Fitting a minibinder to a DUF6933 domain

A surface that mixes exposed nonpolar groups, charged side chains and open loop backbone poses two problems at once: a partner must cover the oily parts while leaving the polar ones with hydrogen bonds to make. The site on this DUF6933 domain-containing protein, from unclassified Candidatus Omnitrophota, is such a surface, and the partner here is a 90-residue minibinder. All structures and binding changes described are computational predictions, not measurements.

Target sequence: MLLRCTKKLLKELGLANSHLVDDIADESTLGEWYANLFFVQHQKCIIFTNARTLFTFISFHVSRAEIRSNLDKLFRRELGRILLEEDFDGALIQRLVNECSRLQFARTKDRSILGIMVDHVKNIKWTVMRYGGLVEASYSRIIKQLNRTPFLTQEFTYSIEELRRVLGIRFSTSSHPPSFITQLRTF

Starting binder: MDFEKLVKMKENHIEVVLEVLKLLKEGKSPKEIHEKLGIAIGSKFLKALKALLSKEFKEEREEFLKEIRKRKFSKETRKKFDEIEKILKG

Computed backbone of the complex, before any changes:
Amino acid sequence: MLLRCTKKLLKELGLANSHLVDDIADESTLGEWYANLFFVQHQKCIIFTNARTLFTFISFHVSRAEIRSNLDKLFRRELGRILLEEDFDGALIQRLVNECSRLQFARTKDRSILGIMVDHVKNIKWTVMRYGGLVEASYSRIIKQLNRTPFLTQEFTYSIEELRRVLGIRFSTSSHPPSFITQLRTF
Amino acid sequence: MDFEKLVKMKENHIEVVLEVLKLLKEGKSPKEIHEKLGIAIGSKFLKALKALLSKEFKEEREEFLKEIRKRKFSKETRKKFDEIEKILKG
Repeated sequence: MLLRCTKKLLKELGLANSHLVDDIADESTLGEWYANLFFVQHQKCIIFTNARTLFTFISFHVSRAEIRSNLDKLFRRELGRILLEEDFDGALIQRLVNECSRLQFARTKDRSILGIMVDHVKNIKWTVMRYGGLVEASYSRIIKQLNRTPFLTQEFTYSIEELRRVLGIRFSTSSHPPSFITQLRTF
Repeated sequence: MDFEKLVKMKENHIEVVLEVLKLLKEGKSPKEIHEKLGIAIGSKFLKALKALLSKEFKEEREEFLKEIRKRKFSKETRKKFDEIEKILKG
């Protein structure tokens, strides 16, 4: 699975140019991901965004040692966790996570995806301020809100909806809650 | 960046569009909108809605309203579009 890392994240990984791959075919179900390093309340975090779906998740409060030694394990664990919290089937989760067992590192190239990730980091920082701090109990809520962000590039389809579409998952379609904004807030 | 993408909004996005337009018309900043609504909002999305309110894009606004009128929505969603139209025309 191809992981396109920003210069900041590549430096944190300790990867030289010789360790990076050129553009290769990614045969994984979801394709390549983008990754960047950021800080909120002095806590080191990594944002991961899927290039095909814009589905996004965060590894909160990571150390340099975890990044350098275990980024692949960190990626698989956090992906599996958010997919479970989004009510994906366990067999499907295991298949998707297993496709991420061998990370190959490359440079970023799509500026539109990077811009979306910058917007996400901005929203995370505002949300953490509004919550009065970053606590583990809020991690899932923050990630769920990011995946329900309207983007023009997806014809206003939320990233969670696009992920389900790519995976061939049928939606339960019967009822809208009284307020869609209220529903987004309560995650 | 394109107004053409705005006309393709889904029914479940209409409430978000309406509430963001109300706050933009009041002159609220992106941060104030986030704080008021408690949701994640993209900068390109905000820029497109702000442009729909501007006099510079009057023709694009009228085309947006024309295309939205052609779409079939529930009665409740149609009421939200009527409010959007009032905001954009006022």

The starting design, which is the first lead, lays its first two helices against a target loop around P150 and F156. Its third helix and the following loop meet target helices bearing N123, W126 and R185. Every substitution below is in the binder.

Following E15L and I39Y, the binder is predicted to bind much less tightly, and no reliable pose emerges. In the lead, E15 lies against target S179 and I181 and hydrogen-bonds to the F180 backbone, while I39 rests on target L184. Leucine cannot make that bond and tyrosine needs more room, so either could be responsible.

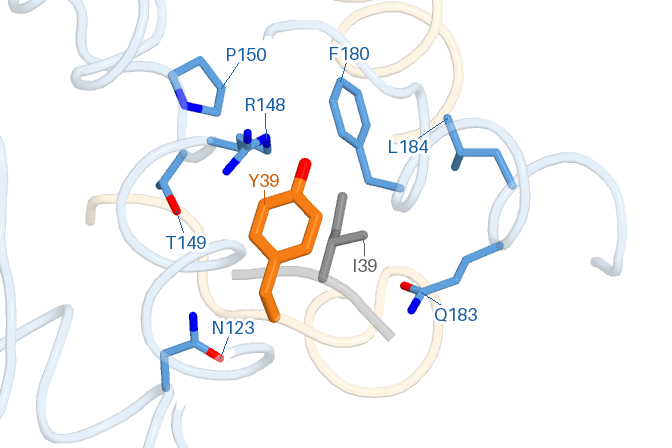
I39Y near target P150, F180 and L184, with the old side chain gray, the new one orange and target residues blue. In every panel, a dashed line is a polar contact in that particular model; the text goes by what most predictions agree on, which may be fewer bonds.

By the model's reckoning, the K10R/E35K variant is a far weaker binder than the current lead. Position 10 goes from brushing target E155, F156 and T157 to packing on T157, and position 35 still only grazes target R130. Reversing a charge near that arginine may be unfavorable, but the contacts do not explain so large a loss.

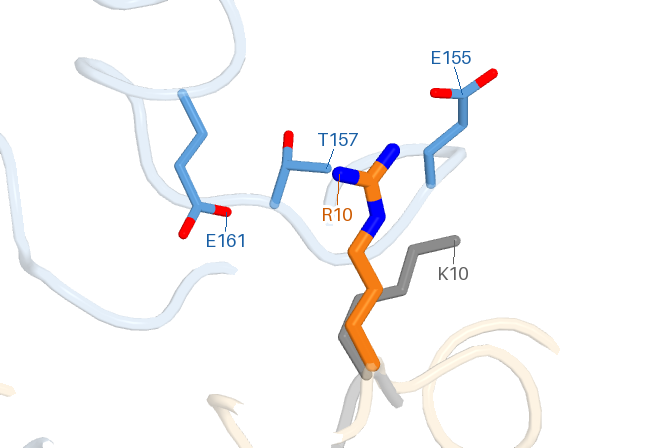
K10R beside target E155, T157 and E161.

E19I with A40N is computed to be weaker than the current lead. N40 keeps alanine's contacts with target N123 and T149 and adds a hydrogen bond to T149, but I19 gives up the packing on target I181. The pose shifts, and binder L6 and M9 leave target F156. The added bond apparently does not repay these losses.

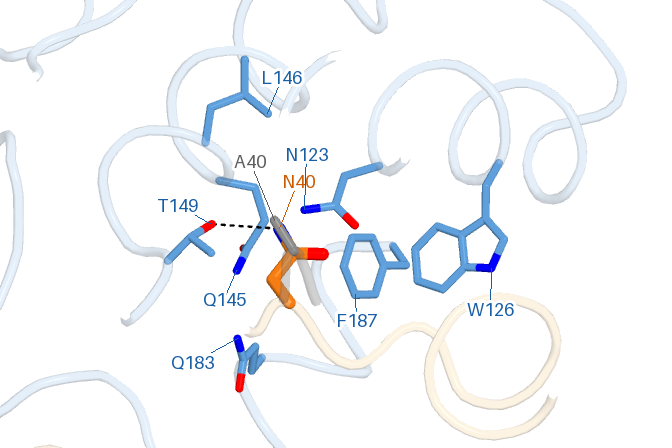
A40N among target N123, Q145 and T149.

When introduced together, G38W and I41T severely impair predicted binding and leave the pose uncertain. Both original residues hydrogen-bond through their backbones, G38 to target Q145 and I41 to target N123. A bulky indole in place of glycine could disturb this close approach, though the threonine may contribute too.

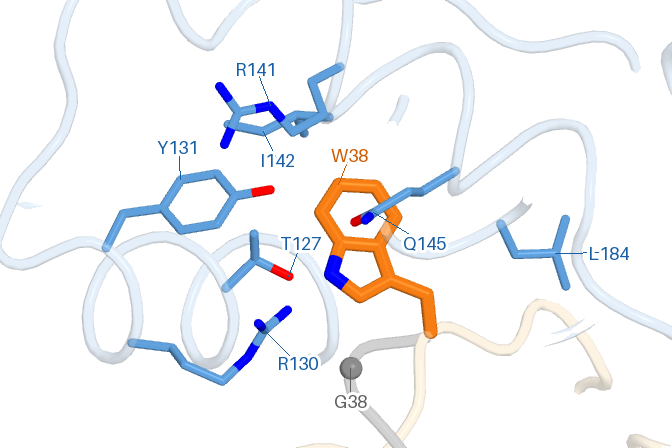
G38W, overlaid on the earlier design's pose, near target R130, Y131 and Q145.

The S43Q/F45V mutant should bind far less avidly than the current lead, and the model cannot place it with confidence. S43 holds target D119 through both backbone and side chain, and F45 covers target P150 and F156. Glutamine probably overshoots the aspartate, while valine offers much less surface than a phenyl ring.

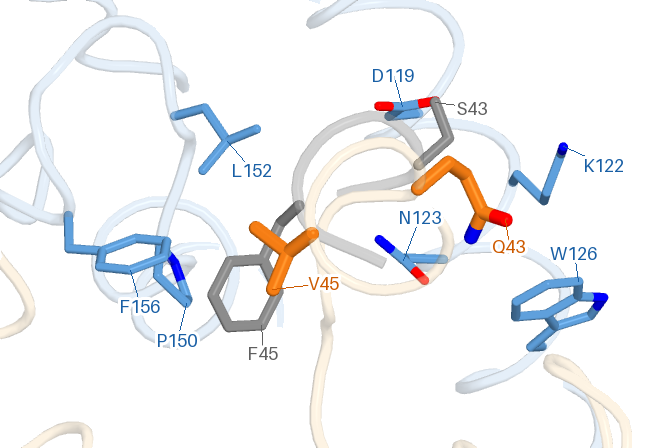
S43Q and F45V with target D119, P150, L152 and F156.

Following N12Y and F45I, predicted binding is again much weaker, with no dependable pose. N12 normally hydrogen-bonds to target E161 and touches F180, in a position that may not accommodate tyrosine. The second loss involving F45 suggests that a branched aliphatic group replaces the ring poorly, although neither variant tests this alone.

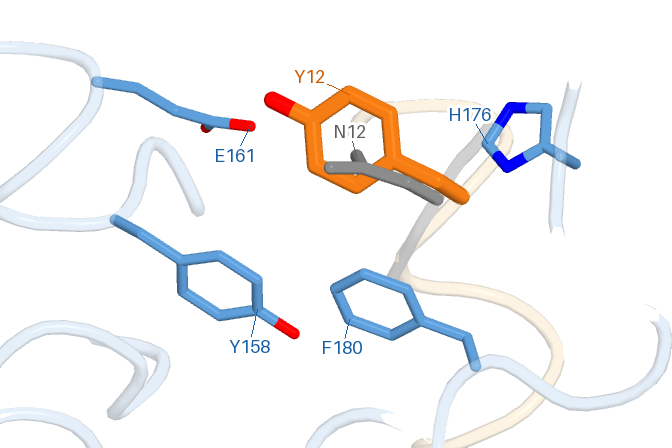
N12Y, superimposed on the earlier design's pose, near target Y158, E161 and F180.

By the model's reckoning, V16L with A40R binds far more weakly than the current lead and has no settled pose. V16 sits at the edge of a nonpolar target patch that includes P150, Y158 and I181. A40 already lies against target N123 and T149, so a long arginine may have nowhere to go.

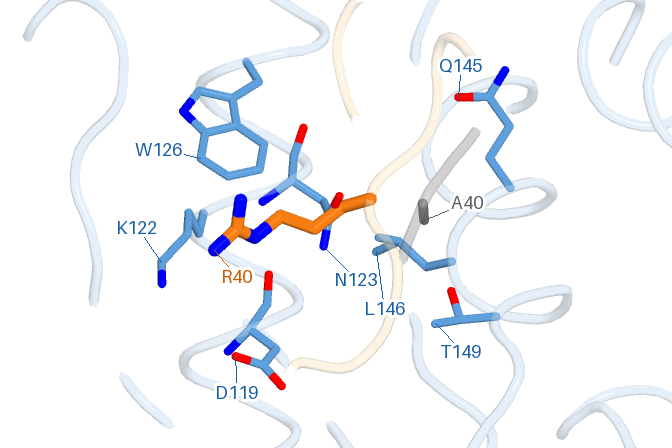
A40R, set on the earlier design's pose, among target N123, W126, Q145 and T149.

K8R with A40E also compares very poorly with the current lead in the prediction, yielding no convincing pose. K8 only skims target E155 and F156, and arginine keeps its charge. Suspicion therefore falls on position 40, where losses with both charge signs suggest crowding or the cost of burying a charge.

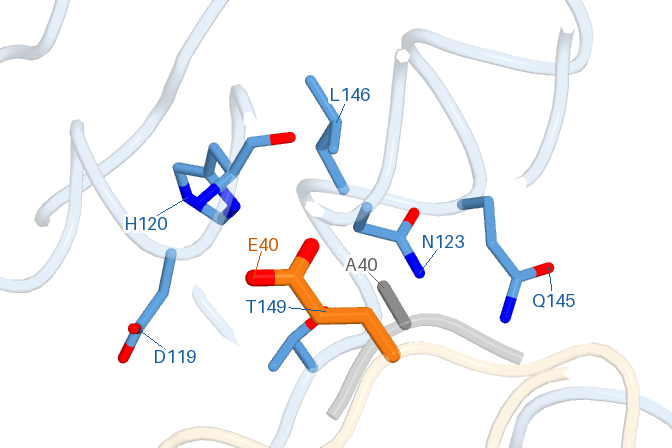
A40E near target D119, N123 and T149.

When introduced into the binder, A40G and R71Q improve predicted binding, and both are carried into the new lead. G40 only lightly touches target N123, T149 and P150, while the backbone of binder G38 gains a hydrogen bond to target R130. Position 71 has no lasting target contact before or after. Removing the methyl group plausibly lets the loop settle better, though the pair cannot be separated.

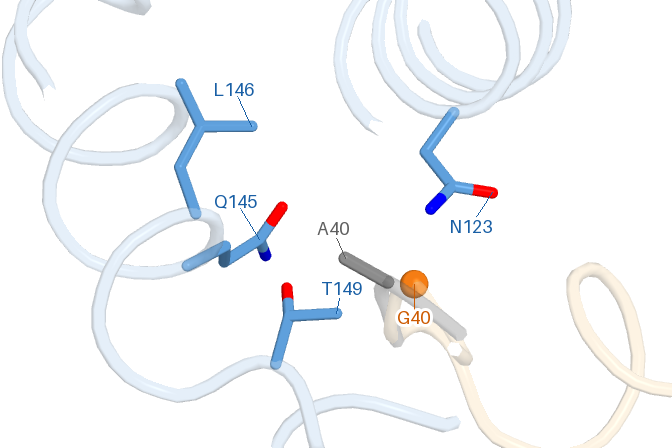
A40G beside target N123, Q145 and T149.

The L6D/G38N mutant should bind much less avidly than the current lead. N38 forms hydrogen bonds to target R130 and Q145, but D6 abandons leucine's packing on target L152 and F156 and merely grazes R170. The pose shifts toward target F187, and binder K5 and M9 lose their hold on the target loop. A carboxylate is probably a poor cover for that oily surface.

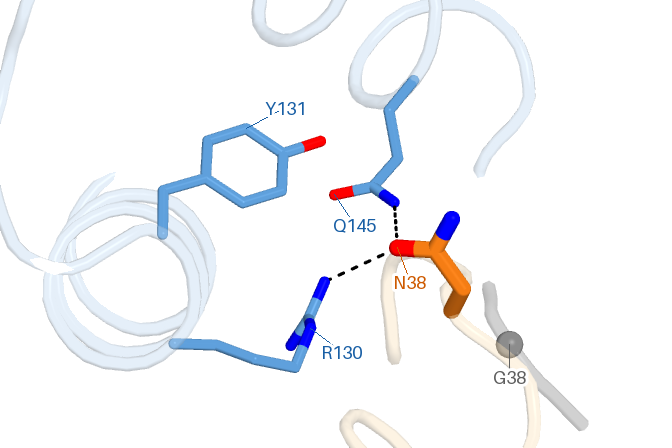
G38N with target R130, Y131 and Q145.

Following K10F and H13L, the binder is expected to bind less tightly. F10 loses lysine's light contact with target E155 and F156. L13 keeps target Y158 and reaches P150 and F180, but gives up histidine's packing on F156 and its hydrogen bond to that residue's backbone. Binder K5 and L6 also lose contacts. Nonpolar bulk alone seems insufficient here.

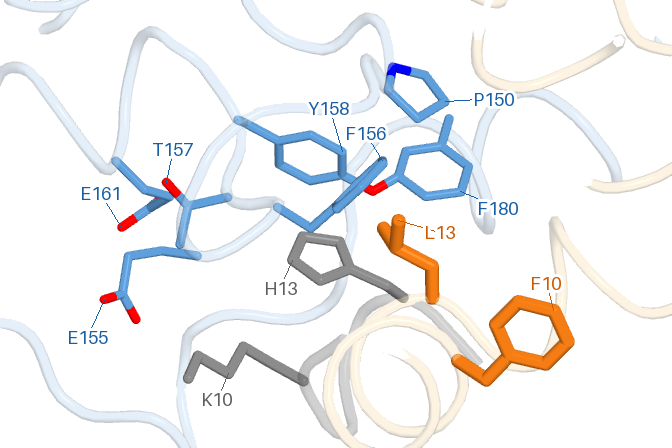
K10F and H13L near target P150, F156, Y158 and F180.

By the model's reckoning, the H34Y/I41R variant is a far weaker binder than the current lead, without a trustworthy pose. H34 fits against target N123, W126 and T127 and hydrogen-bonds to T127, a geometry the longer tyrosine may not reproduce. I41 now rests on target P150, whose ring offers nothing to arginine's charge.

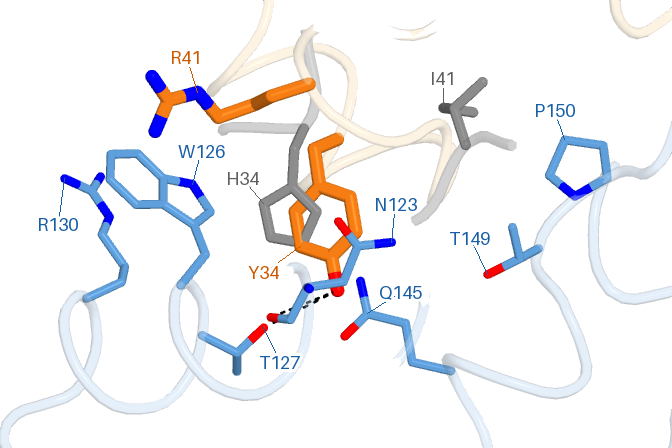
H34Y and I41R with target N123, W126, T127 and P150.

E35D with I41Q is predicted to be much weaker than the current lead, and it docks differently. Position 35 trades a faint contact with target R130 for one with K122, and Q41 leaves target P150, just reaching T153. Every polar replacement of I41 has accompanied a large loss, consistent with a need for nonpolar packing.

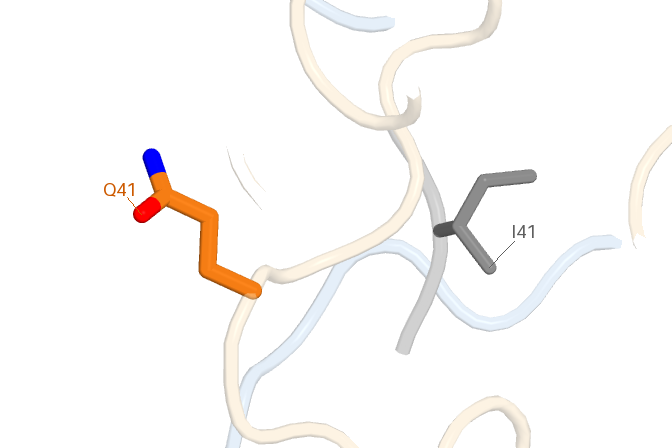
I41Q, with the old binder laid onto the new pose and no target residue near enough to draw.

When introduced together, H13Y and I68M improve computed binding, and this variant becomes the current lead. Y13 keeps the packing on target F156 and Y158, adds P150, and hydrogen-bonds to the backbone of F151 instead of F156. Binder N12 picks up the F156 backbone and F45 gains target F151 and L152, although L6 loses its packing. Position 68 stays off the interface, so the likelier cause is tyrosine's combination of ring and hydroxyl.

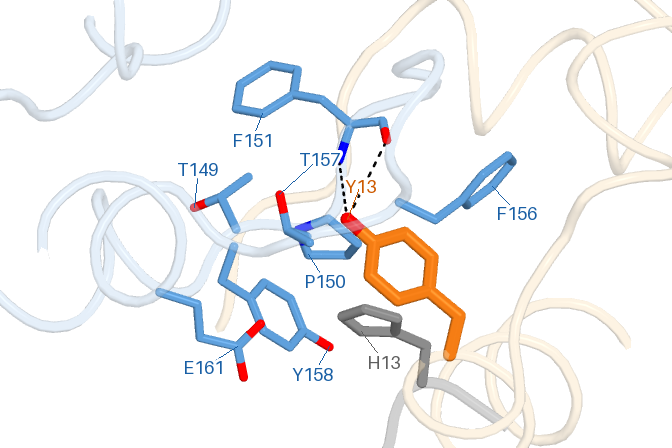
H13Y among target P150, F151, F156 and Y158.

The V17T/T77S mutant should bind more avidly than the current lead, and so replaces it. Neither position touches the target consistently before or after. Elsewhere, binder L6 and K44 gain packing on target L152 and V16 on I181, while I39 loses target F180. Any effect is presumably indirect, and the contacts do not reveal which substitution matters.

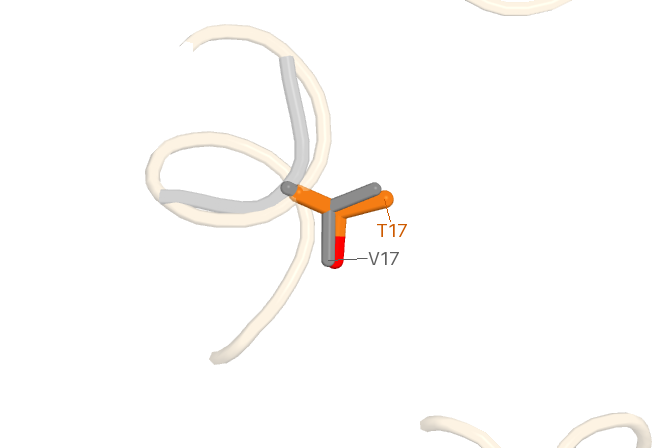
V17T, with no target residue close enough to be shown.

Following Y13R and L37H, the binder is predicted to bind far less tightly. H37 preserves the backbone hydrogen bond to target R185. R13 keeps target P150 and Y158 and bonds to the backbones of F151, Q154 and T157, but no longer packs on F156, and binder M9 loses F156 too. As with leucine at 13, the loss of an aromatic partner for F156 may matter, though H37 could share the blame.

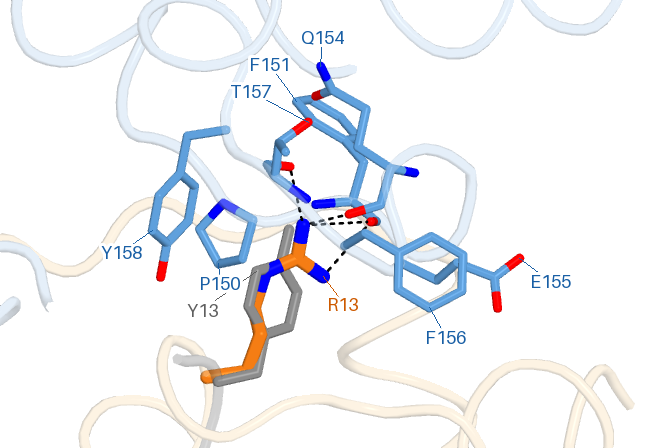
Y13R beside target F151, Q154, F156 and T157.

By the model's reckoning, G40P with G42Q is far weaker than the current lead, and its pose is unresolved. G40 lies close to target N123 and T149, and G42 makes a backbone-to-backbone hydrogen bond with target P150. Proline restricts the chain and glutamine adds bulk, either of which could spoil this fit.

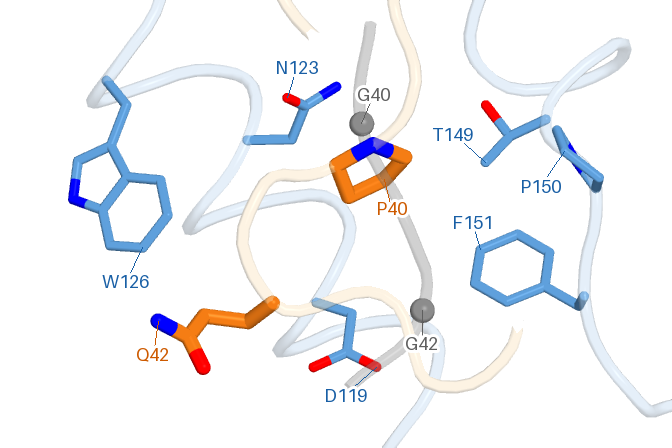
G40P and G42Q near target N123, T149 and P150.

The best design overall carries H13Y, V17T, A40G, I68M, R71Q and T77S. It is predicted to bind far better than the starting design, through a confidently modelled interface.

Final binder: MDFEKLVKMKENYIEVTLEVLKLLKEGKSPKEIHEKLGIGIGSKFLKALKALLSKEFKEEREEFLKEMRKQKFSKESRKKFDEIEKILKG

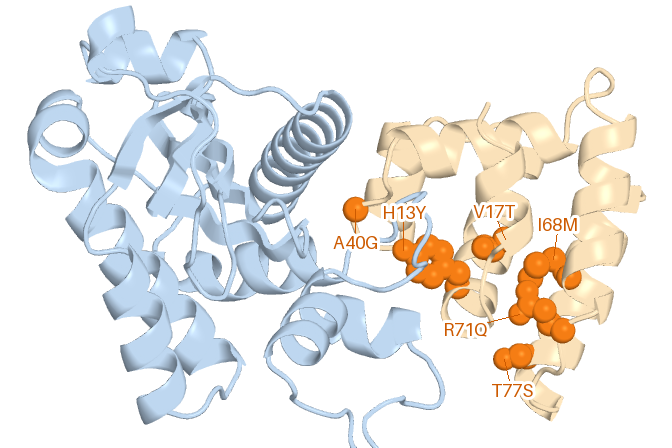
The final complex, with the target pale blue, the binder pale orange and side chains that differ from the start as orange spheres.

Because substitutions came in pairs, the preferences at single positions remain inferences. The predictions favor nonpolar cover for the target loop from P150 to Y158, supplied by binder L6, M9, V16, I41 and an aromatic F45. At position 13 they favor a ring that can also hydrogen-bond, with tyrosine faring best. They also favor a compact binder loop, with glycines at 38, 40 and 42 allowing backbone bonds to target R130 and P150.

Around this core, the favored design keeps well-matched polar groups: binder N12 to the target F156 backbone, E15 to S179 and the F180 backbone, H34 to T127 and R130, and S43 to D119. The backbones of binder K36 and L37 hold target R185, and I39 covers L184. The predictions disfavor bulk or charge in the glycine-rich loop, polar residues at 6 and 41, and extra hydrogen bonds bought at the expense of packing on target F156.